Side-chain replacements in an antibody Fv directed at a CoA-binding protein

The target is a CoA-binding protein from Bacteroidota: MRESKRTLVIGATPKPERYAYMATEMLHDFGHEVIPYGIKKGAIGEFTILNEWPTDDNFDTITLYINPNIQENFYDRILALKPNRIIFNPGTENLVLTKMAQSQNIVTLEACTLVLLRTNQY

The starting Fv is: VH: QVQLVQSGAEVKKPGASVKVSCKAFGYNFTKSTMHWVRQAPGQGLEWVGWIIASNGGTNYAQKFQGRVTMTRDTSISTAYMELSRLRSDDTAVYYCARESLGQLGMDIWGQGTMVTVSS VL: DIQMTQSPSSVSASVGDRVTIACRASESVRRQVNWYQQRPGKAPQLLIYAASNLHSGVPSRFSGSGSGTDFTLTINSLQPEDFATYYCQQSLPTSLTFGGGTKLEIK

Predicted structure:
């Protein structure tokens, strides 16, 4: 039985063809608690997209679907959540945030979340 | 020049085993999953299984459970597939195919290894 | 295992035609379908991943669509080099399956 890893998806969108949408669905299908966050209003299946920054600090994983320029607005807020892991999906790689996270003992990984889920590496 | 190079053709008798190798070039072998896919003459593609290059974890198609073993040697960036108790209907071309951690789909394929099983 | 059924099994078409190949899953695979092209005597090549995303270097005349159980590959303005067999492949569960293939013959 696979352990649930509570996951914040940053860059969520109600557009089904986008990777953040697919990741939210697959995280749920694979037994993970998922919170989609983004600026766009709407839903991903049963999940309402959160538009206000979460205040709790019990996320295991933050998975990023926002580019490095947008990430600059989130460094302090992401680190304040104290996740165990940050995943940089393709196109989101960011050496600055990676170094900041590693200095706080946060695991960083450059990978497609969908591939990690399908291959039991999440 | 990312590529996968497989071992040469094999001729086996029923009941024997075959071990096919697949050596990776030009990319980080441990940041990928290696799939094995076979194709009998004139037939479609059939997925055999995958191995995670970094930790050796495997997943096999139900049809091959108990007869297939996938391994890898990260020091030489090589994956292996061994199929035992061969039958004539195991005659096929066996492909290895990469799925990287950063790319959905099998984006790089080996040239194929023909395995012929005949008495 | 999830079964993938392709139709038609073969098709003949002319250069410039629009060709559509269908793939149906026995249960929902959401958008987790890939498409491959295989020329005679060659290894398959990835065309489309996650239903609709073109792999790097694939010409824009190729497109994919669908979700759930019904998927299509479309070739707009068929070219002579498109003569090949095409396979869909589901990748939602950890155990993968291919469709039976569609052989495209160009007149």

All structures and outcomes are computed rather than measured, with each effect judged by comparing how the predicted interfaces score.

The first step makes the replacement L:R30Y in CDR-L1 (H: and L: mark the Fv's heavy and light chains, each numbered sequentially; target residues have no prefix). L:Arg30 lies against Glu25 and Asp29 on a target helix and forms salt bridges with both. Predicted binding is weaker, and the starting design remains the running best. The tyrosine cannot be placed reliably, but the loss of a positive charge beside two carboxylates is a likely cause.

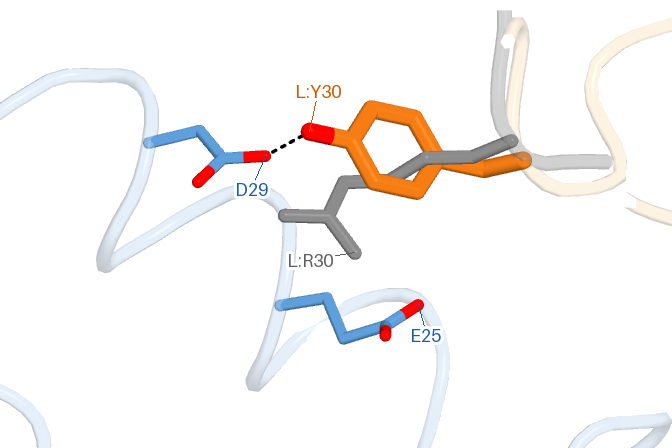
L:R30Y beside Glu25 and Asp29, with the old side chain in gray, the new one in orange and target residues in blue. These views use one predicted model apiece and draw its polar contacts as dashes; the text follows the consensus of the predictions, so the two can differ.

Step two is H:G102L in CDR-H3, where the glycine only grazes Pro90 and Cys112. The variant is superior by the score and becomes the running best. The leucine rests against Ala111, probably covering nonpolar surface that glycine, lacking a side chain, leaves exposed.

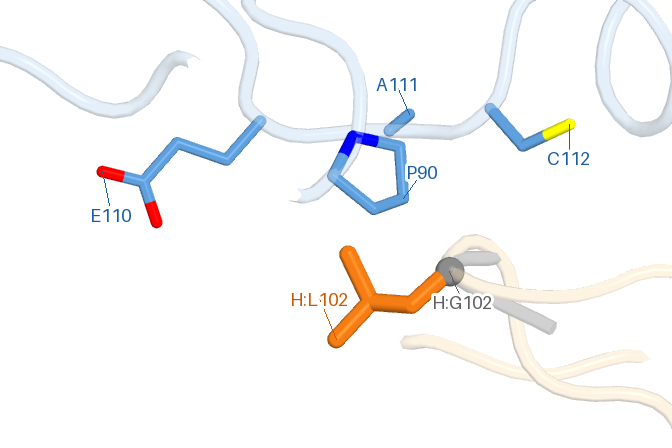
H:G102L with target residues Pro90, Glu110, Ala111 and Cys112.

Step three, L:T94S, alters a CDR-L3 threonine in marginal contact with Arg118. Predicted binding is essentially unchanged, and the threonine stays. Serine makes no consistent contact with the target, which suggests that the missing methyl group contributes little in this design.

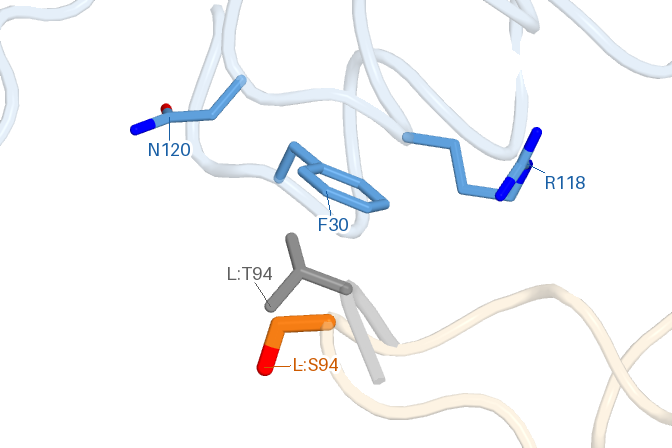
L:T94S with target residues Phe30, Arg118 and Asn120.

Step four combines H:I52V + L:H55Q. H:Ile52 in CDR-H2 sits against Gln121, while L:His55 in CDR-L2 has no lasting contact with the target. Predicted binding is much stronger, and both replacements are carried forward. The valine keeps the Gln121 contact, the glutamine remains disengaged, and L:Thr94 now settles against Arg118. A small shift in how the Fv sits may be involved, but the contacts do not explain so large a gain, and neither replacement can be credited alone.

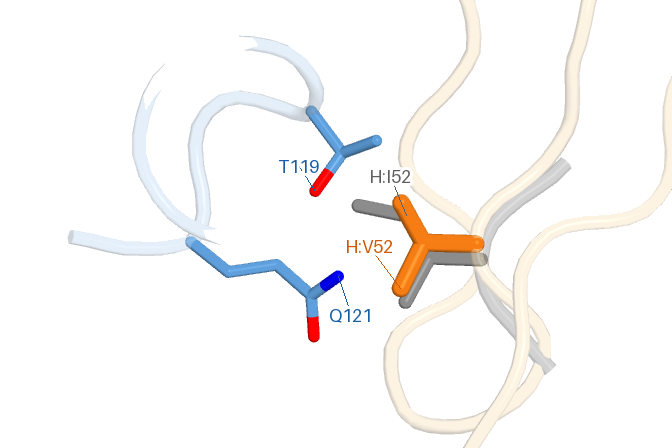
H:I52V with target residues Thr119 and Gln121.

In step five, H:V52W replaces the valine that adjoins Gln121. By the score the result is far inferior, so valine is retained. Tryptophan still meets Gln121 and even adds a hydrogen bond to it. Its large ring presumably fits poorly at a site that accommodates valine or isoleucine, at a cost that the hydrogen bond does not repay.

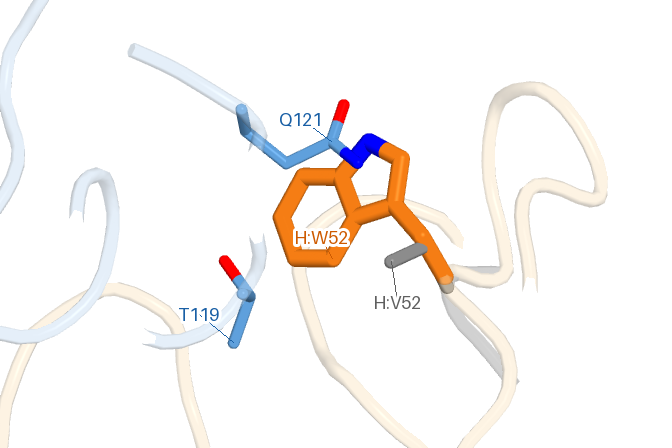
H:V52W with target residues Thr119 and Gln121.

Step six applies L:R30Y to the current running best, in which the arginine touches Glu25 and pairs with the charges of Glu25 and Asp29. Predicted binding is much weaker, and the arginine stays. Here the tyrosine lies against both acids and hydrogen-bonds to Asp29, while L:Thr94 loses its contact with Arg118. As in the first step, a neutral ring appears to be a poor substitute for a cation at this acidic patch.

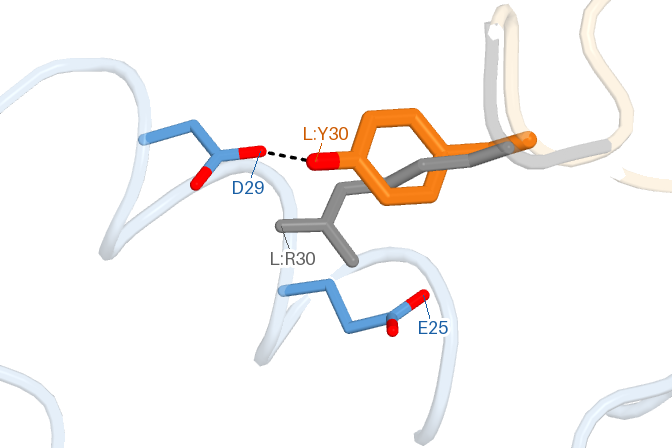
L:R30Y with target residues Glu25 and Asp29.

Step seven introduces L:L96F in CDR-L3, where the leucine just reaches Arg118. This variant is inferior by the score and is set aside. Phenylalanine makes fuller contact with Arg118, but it may crowd a residue that other Fv positions already engage.

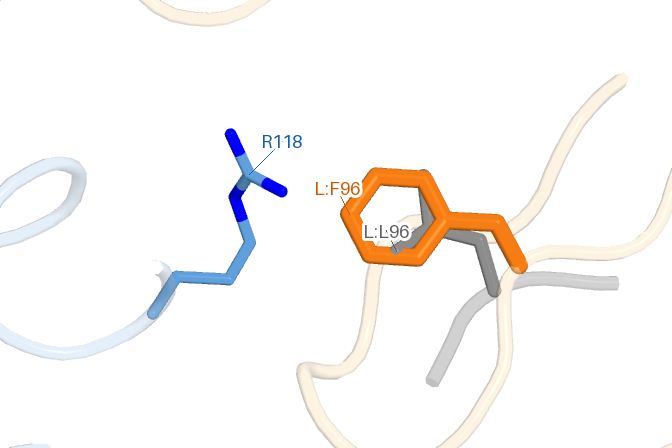
L:L96F with target residue Arg118.

Step eight, H:L104P, changes a CDR-H3 leucine that rests on the helical residues Leu114 and Val115. The outcome is stronger predicted binding and a new running best. Proline keeps Val115, gives up Leu114 and gains Tyr19 and Cys112. Its compact ring may fit this largely nonpolar surface better, and its restricted backbone may steady the loop.

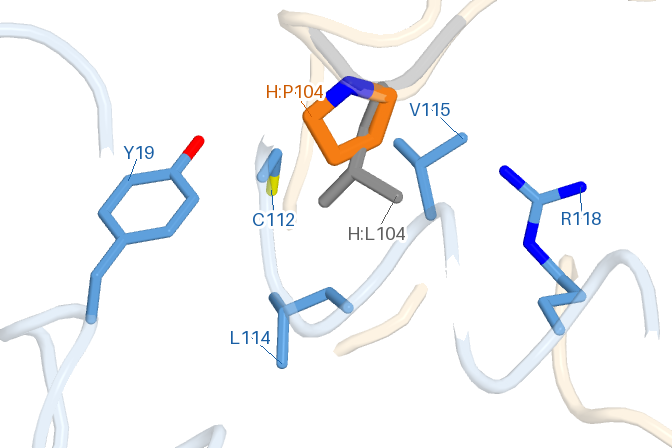
H:L104P with target residues Tyr19, Cys112, Leu114, Val115 and Arg118.

Step nine is L:Q32F, at a CDR-L1 glutamine in contact with Met26. Predicted binding weakens, leaving the running best as it is. The phenylalanine reaches Met22, Met26 and Leu114, and H:Leu102 regains a contact with Ala111 that had loosened. These added contacts do not account for the decline, and they show that more hydrophobic contact need not improve a prediction.

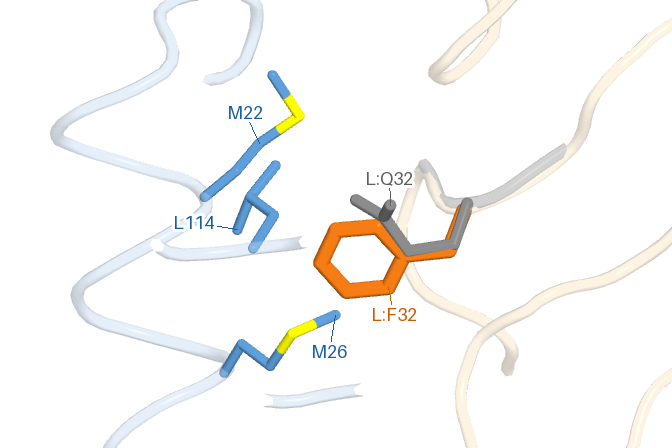
L:Q32F with target residues Met22, Met26 and Leu114.

Step ten pairs H:L102G + H:Q103R in CDR-H3. In the running best, H:Leu102 only skims Pro90, Glu110, Ala111 and Cys112, and H:Gln103 lightly touches Cys112 and Val115. The pair is inferior by the score and is dropped. Glycine retains faint contact with just Pro90 and Cys112, and the arginine is as peripheral as the glutamine. Loss of the leucine is a plausible cause given step two, although the added charge may also matter.

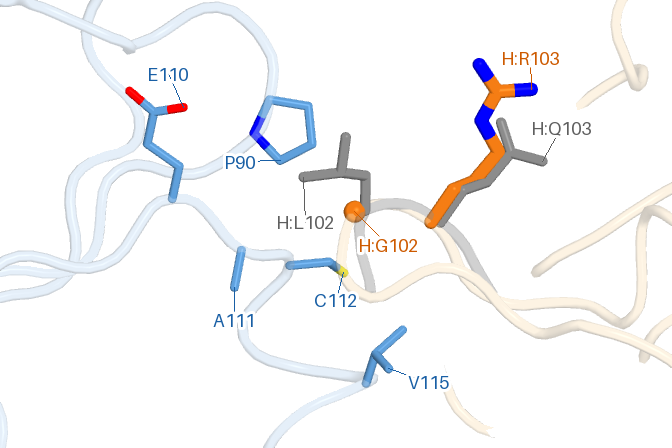
H:L102G + H:Q103R with target residues Pro90, Glu110, Ala111, Cys112 and Val115.

Step eleven makes L:N53D + L:P93K. L:Asn53 in CDR-L2 brushes Tyr19, and L:Pro93 in CDR-L3 lies against Phe30. Predicted binding is stronger, and both replacements enter the running best. The aspartate presses against Tyr19 and hydrogen-bonds to it, whereas the lysine leaves Phe30 and only grazes Arg118. Contacts also form between H:Trp50 and Asn120, H:Leu102 and Ala111, and L:Ala50 and Tyr19. A carboxylate is a good acceptor for a tyrosine hydroxyl, which may contribute, but the two replacements are not tested separately.

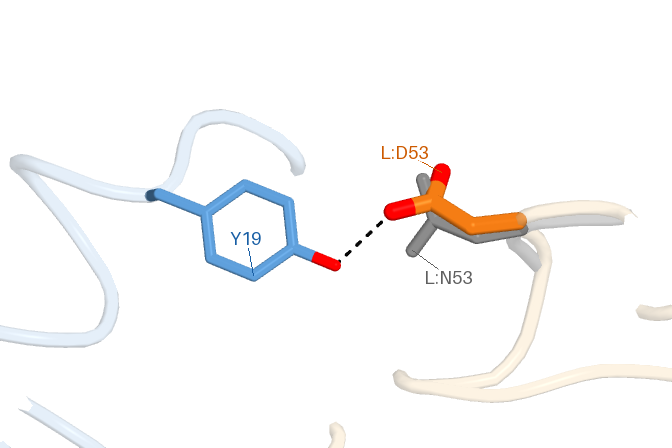
L:N53D with target residue Tyr19.

Step twelve is H:E99Q + L:Y49L. H:Glu99 in CDR-H3 touches Val115 and forms a salt bridge with Arg118, while the framework residue L:Tyr49 by now has only slight contact with Tyr19. The variant proves inferior by the score and is not kept. Glutamine preserves the Val115 contact but not the salt bridge, and the leucine stays at the margin of Tyr19. CDR-H3 also loses the contacts of H:Leu101 with Leu116, H:Leu102 with Ala111 and H:Pro104 with Cys112. The charge pair may therefore anchor the loop, though an effect of L:Y49L cannot be excluded.

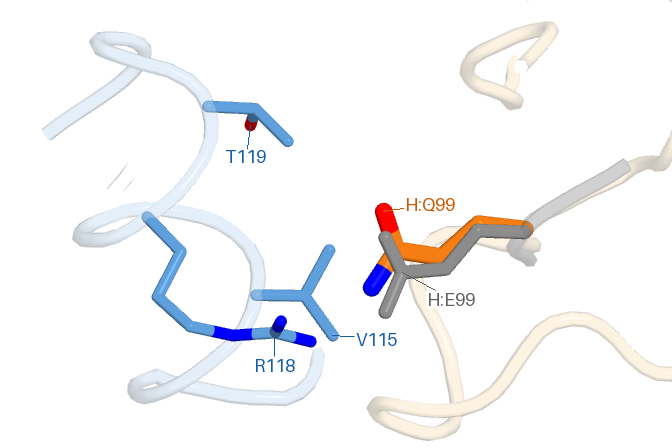
H:E99Q with target residues Val115, Arg118 and Thr119.

Step thirteen joins H:H35Y + H:P104W. H:His35 in CDR-H1 is at the edge of Arg118, and H:Pro104 sits on Cys112 and Val115. Predicted binding is far weaker, and the running best stands. The tyrosine hydrogen-bonds to Arg118, and the tryptophan exchanges the proline's partners for Leu114. Meanwhile H:Leu101 loses its close contact with Leu116, L:Gln32 with Met26 and L:Asp53 with Tyr19. Losses across both chains suggest that one or both larger rings push the Fv out of position.

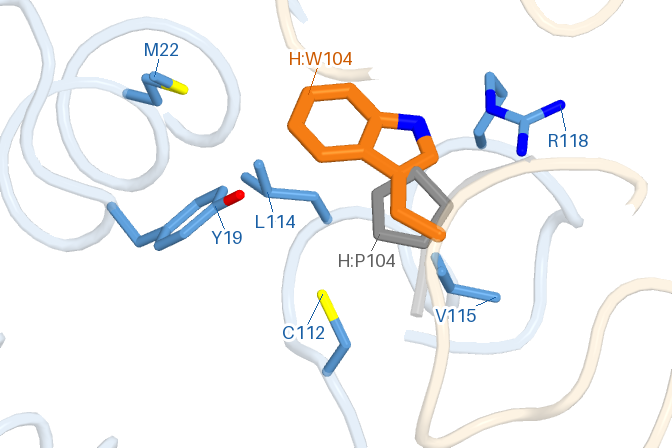
H:P104W with target residues Tyr19, Met22, Cys112, Leu114, Val115 and Arg118.

Step fourteen tests H:L101I + L:R30K. H:Leu101 in CDR-H3 contacts Ala111 and Leu116 and shares a main-chain hydrogen bond with Cys112, while L:Arg30 forms salt bridges with Glu25 and Asp29. The variant is about level by the score, so neither replacement is adopted. Isoleucine keeps Ala111 and the hydrogen bond but not Leu116. Lysine still touches Glu25 but forms a salt bridge only with Asp29, and L:Gln32 and L:Leu92 both lose Met26. Preserving the backbone bond and the positive charge may be what makes these losses tolerable.

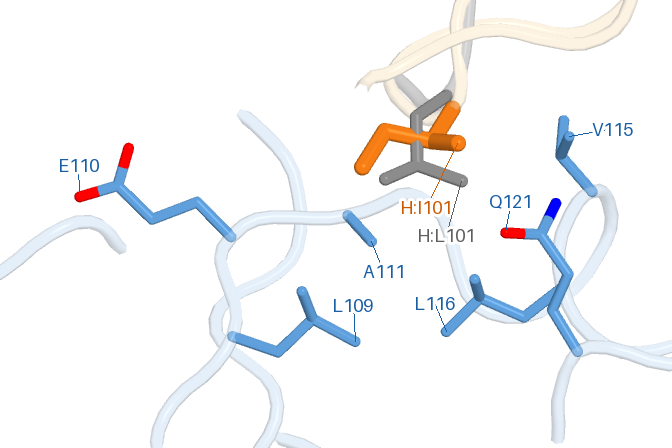
H:L101I with target residues Leu109, Glu110, Ala111, Val115, Leu116 and Gln121.

Step fifteen is L:D53Y + L:L96S, replacing the aspartate that touches and hydrogen-bonds to Tyr19 and the leucine that just reaches Arg118. Predicted binding stays about the same, and the running best is unchanged. The new tyrosine lies against Tyr19 and hydrogen-bonds to the Glu17 backbone, while the serine has no consistent target contact. Tyr19 gains H:Pro104 as a neighbor and loses L:Ala50. One set of contacts seems to stand in for another, although opposing effects of the two replacements are also possible.

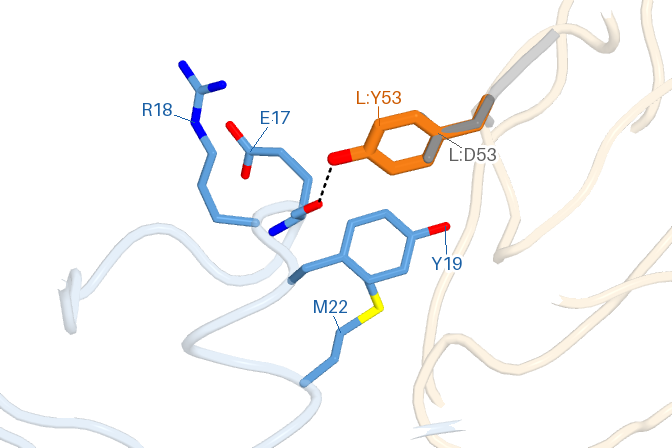
L:D53Y with target residues Glu17, Arg18, Tyr19 and Met22.

The best design overall is the one from step eleven, carrying H:I52V + H:G102L + H:L104P + L:N53D + L:H55Q + L:P93K. Its interface is modelled with confidence, and its predicted binding is much stronger than that of the starting Fv.

Its sequence is: VH: QVQLVQSGAEVKKPGASVKVSCKAFGYNFTKSTMHWVRQAPGQGLEWVGWIVASNGGTNYAQKFQGRVTMTRDTSISTAYMELSRLRSDDTAVYYCARESLLQPGMDIWGQGTMVTVSS VL: DIQMTQSPSSVSASVGDRVTIACRASESVRRQVNWYQQRPGKAPQLLIYAASDLQSGVPSRFSGSGSGTDFTLTINSLQPEDFATYYCQQSLKTSLTFGGGTKLEIK

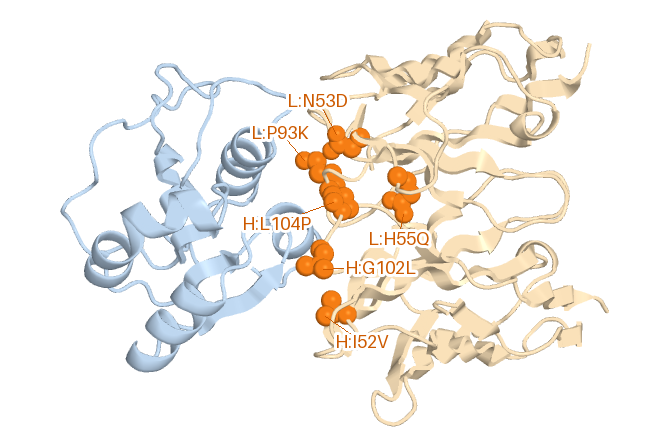
The final complex, with the target in pale blue, the Fv in pale orange and side chains that differ from the start as orange spheres.

The predictions favor a binder that complements two charged sites on this target, with a cation at L:30 facing Glu25 and Asp29 and probably a carboxylate at H:99 facing Arg118. Arg118 is also held by L:Thr94 and by a hydrogen bond from the L:Ser91 backbone. Along the stretch from Ala111 to Leu116, they favor aliphatic CDR-H3 residues: leucine or isoleucine at H:101 with its backbone bond to Cys112, leucine over glycine at H:102, and proline at H:104. In the best design, H:Thr33, H:Trp50 and a small branched residue at H:52 cover Thr119 to Gln121. Tyr19 is met by L:Ala50 and a hydrogen-bonding side chain at L:53, where aspartate and tyrosine both appear acceptable.

The predictions disfavor removing the salt-bridging charges and introducing large aromatic rings at H:52, L:32 or L:96, or at H:35 and H:104 together. Each of these aromatic variants makes new local contacts, yet each has weaker predicted binding.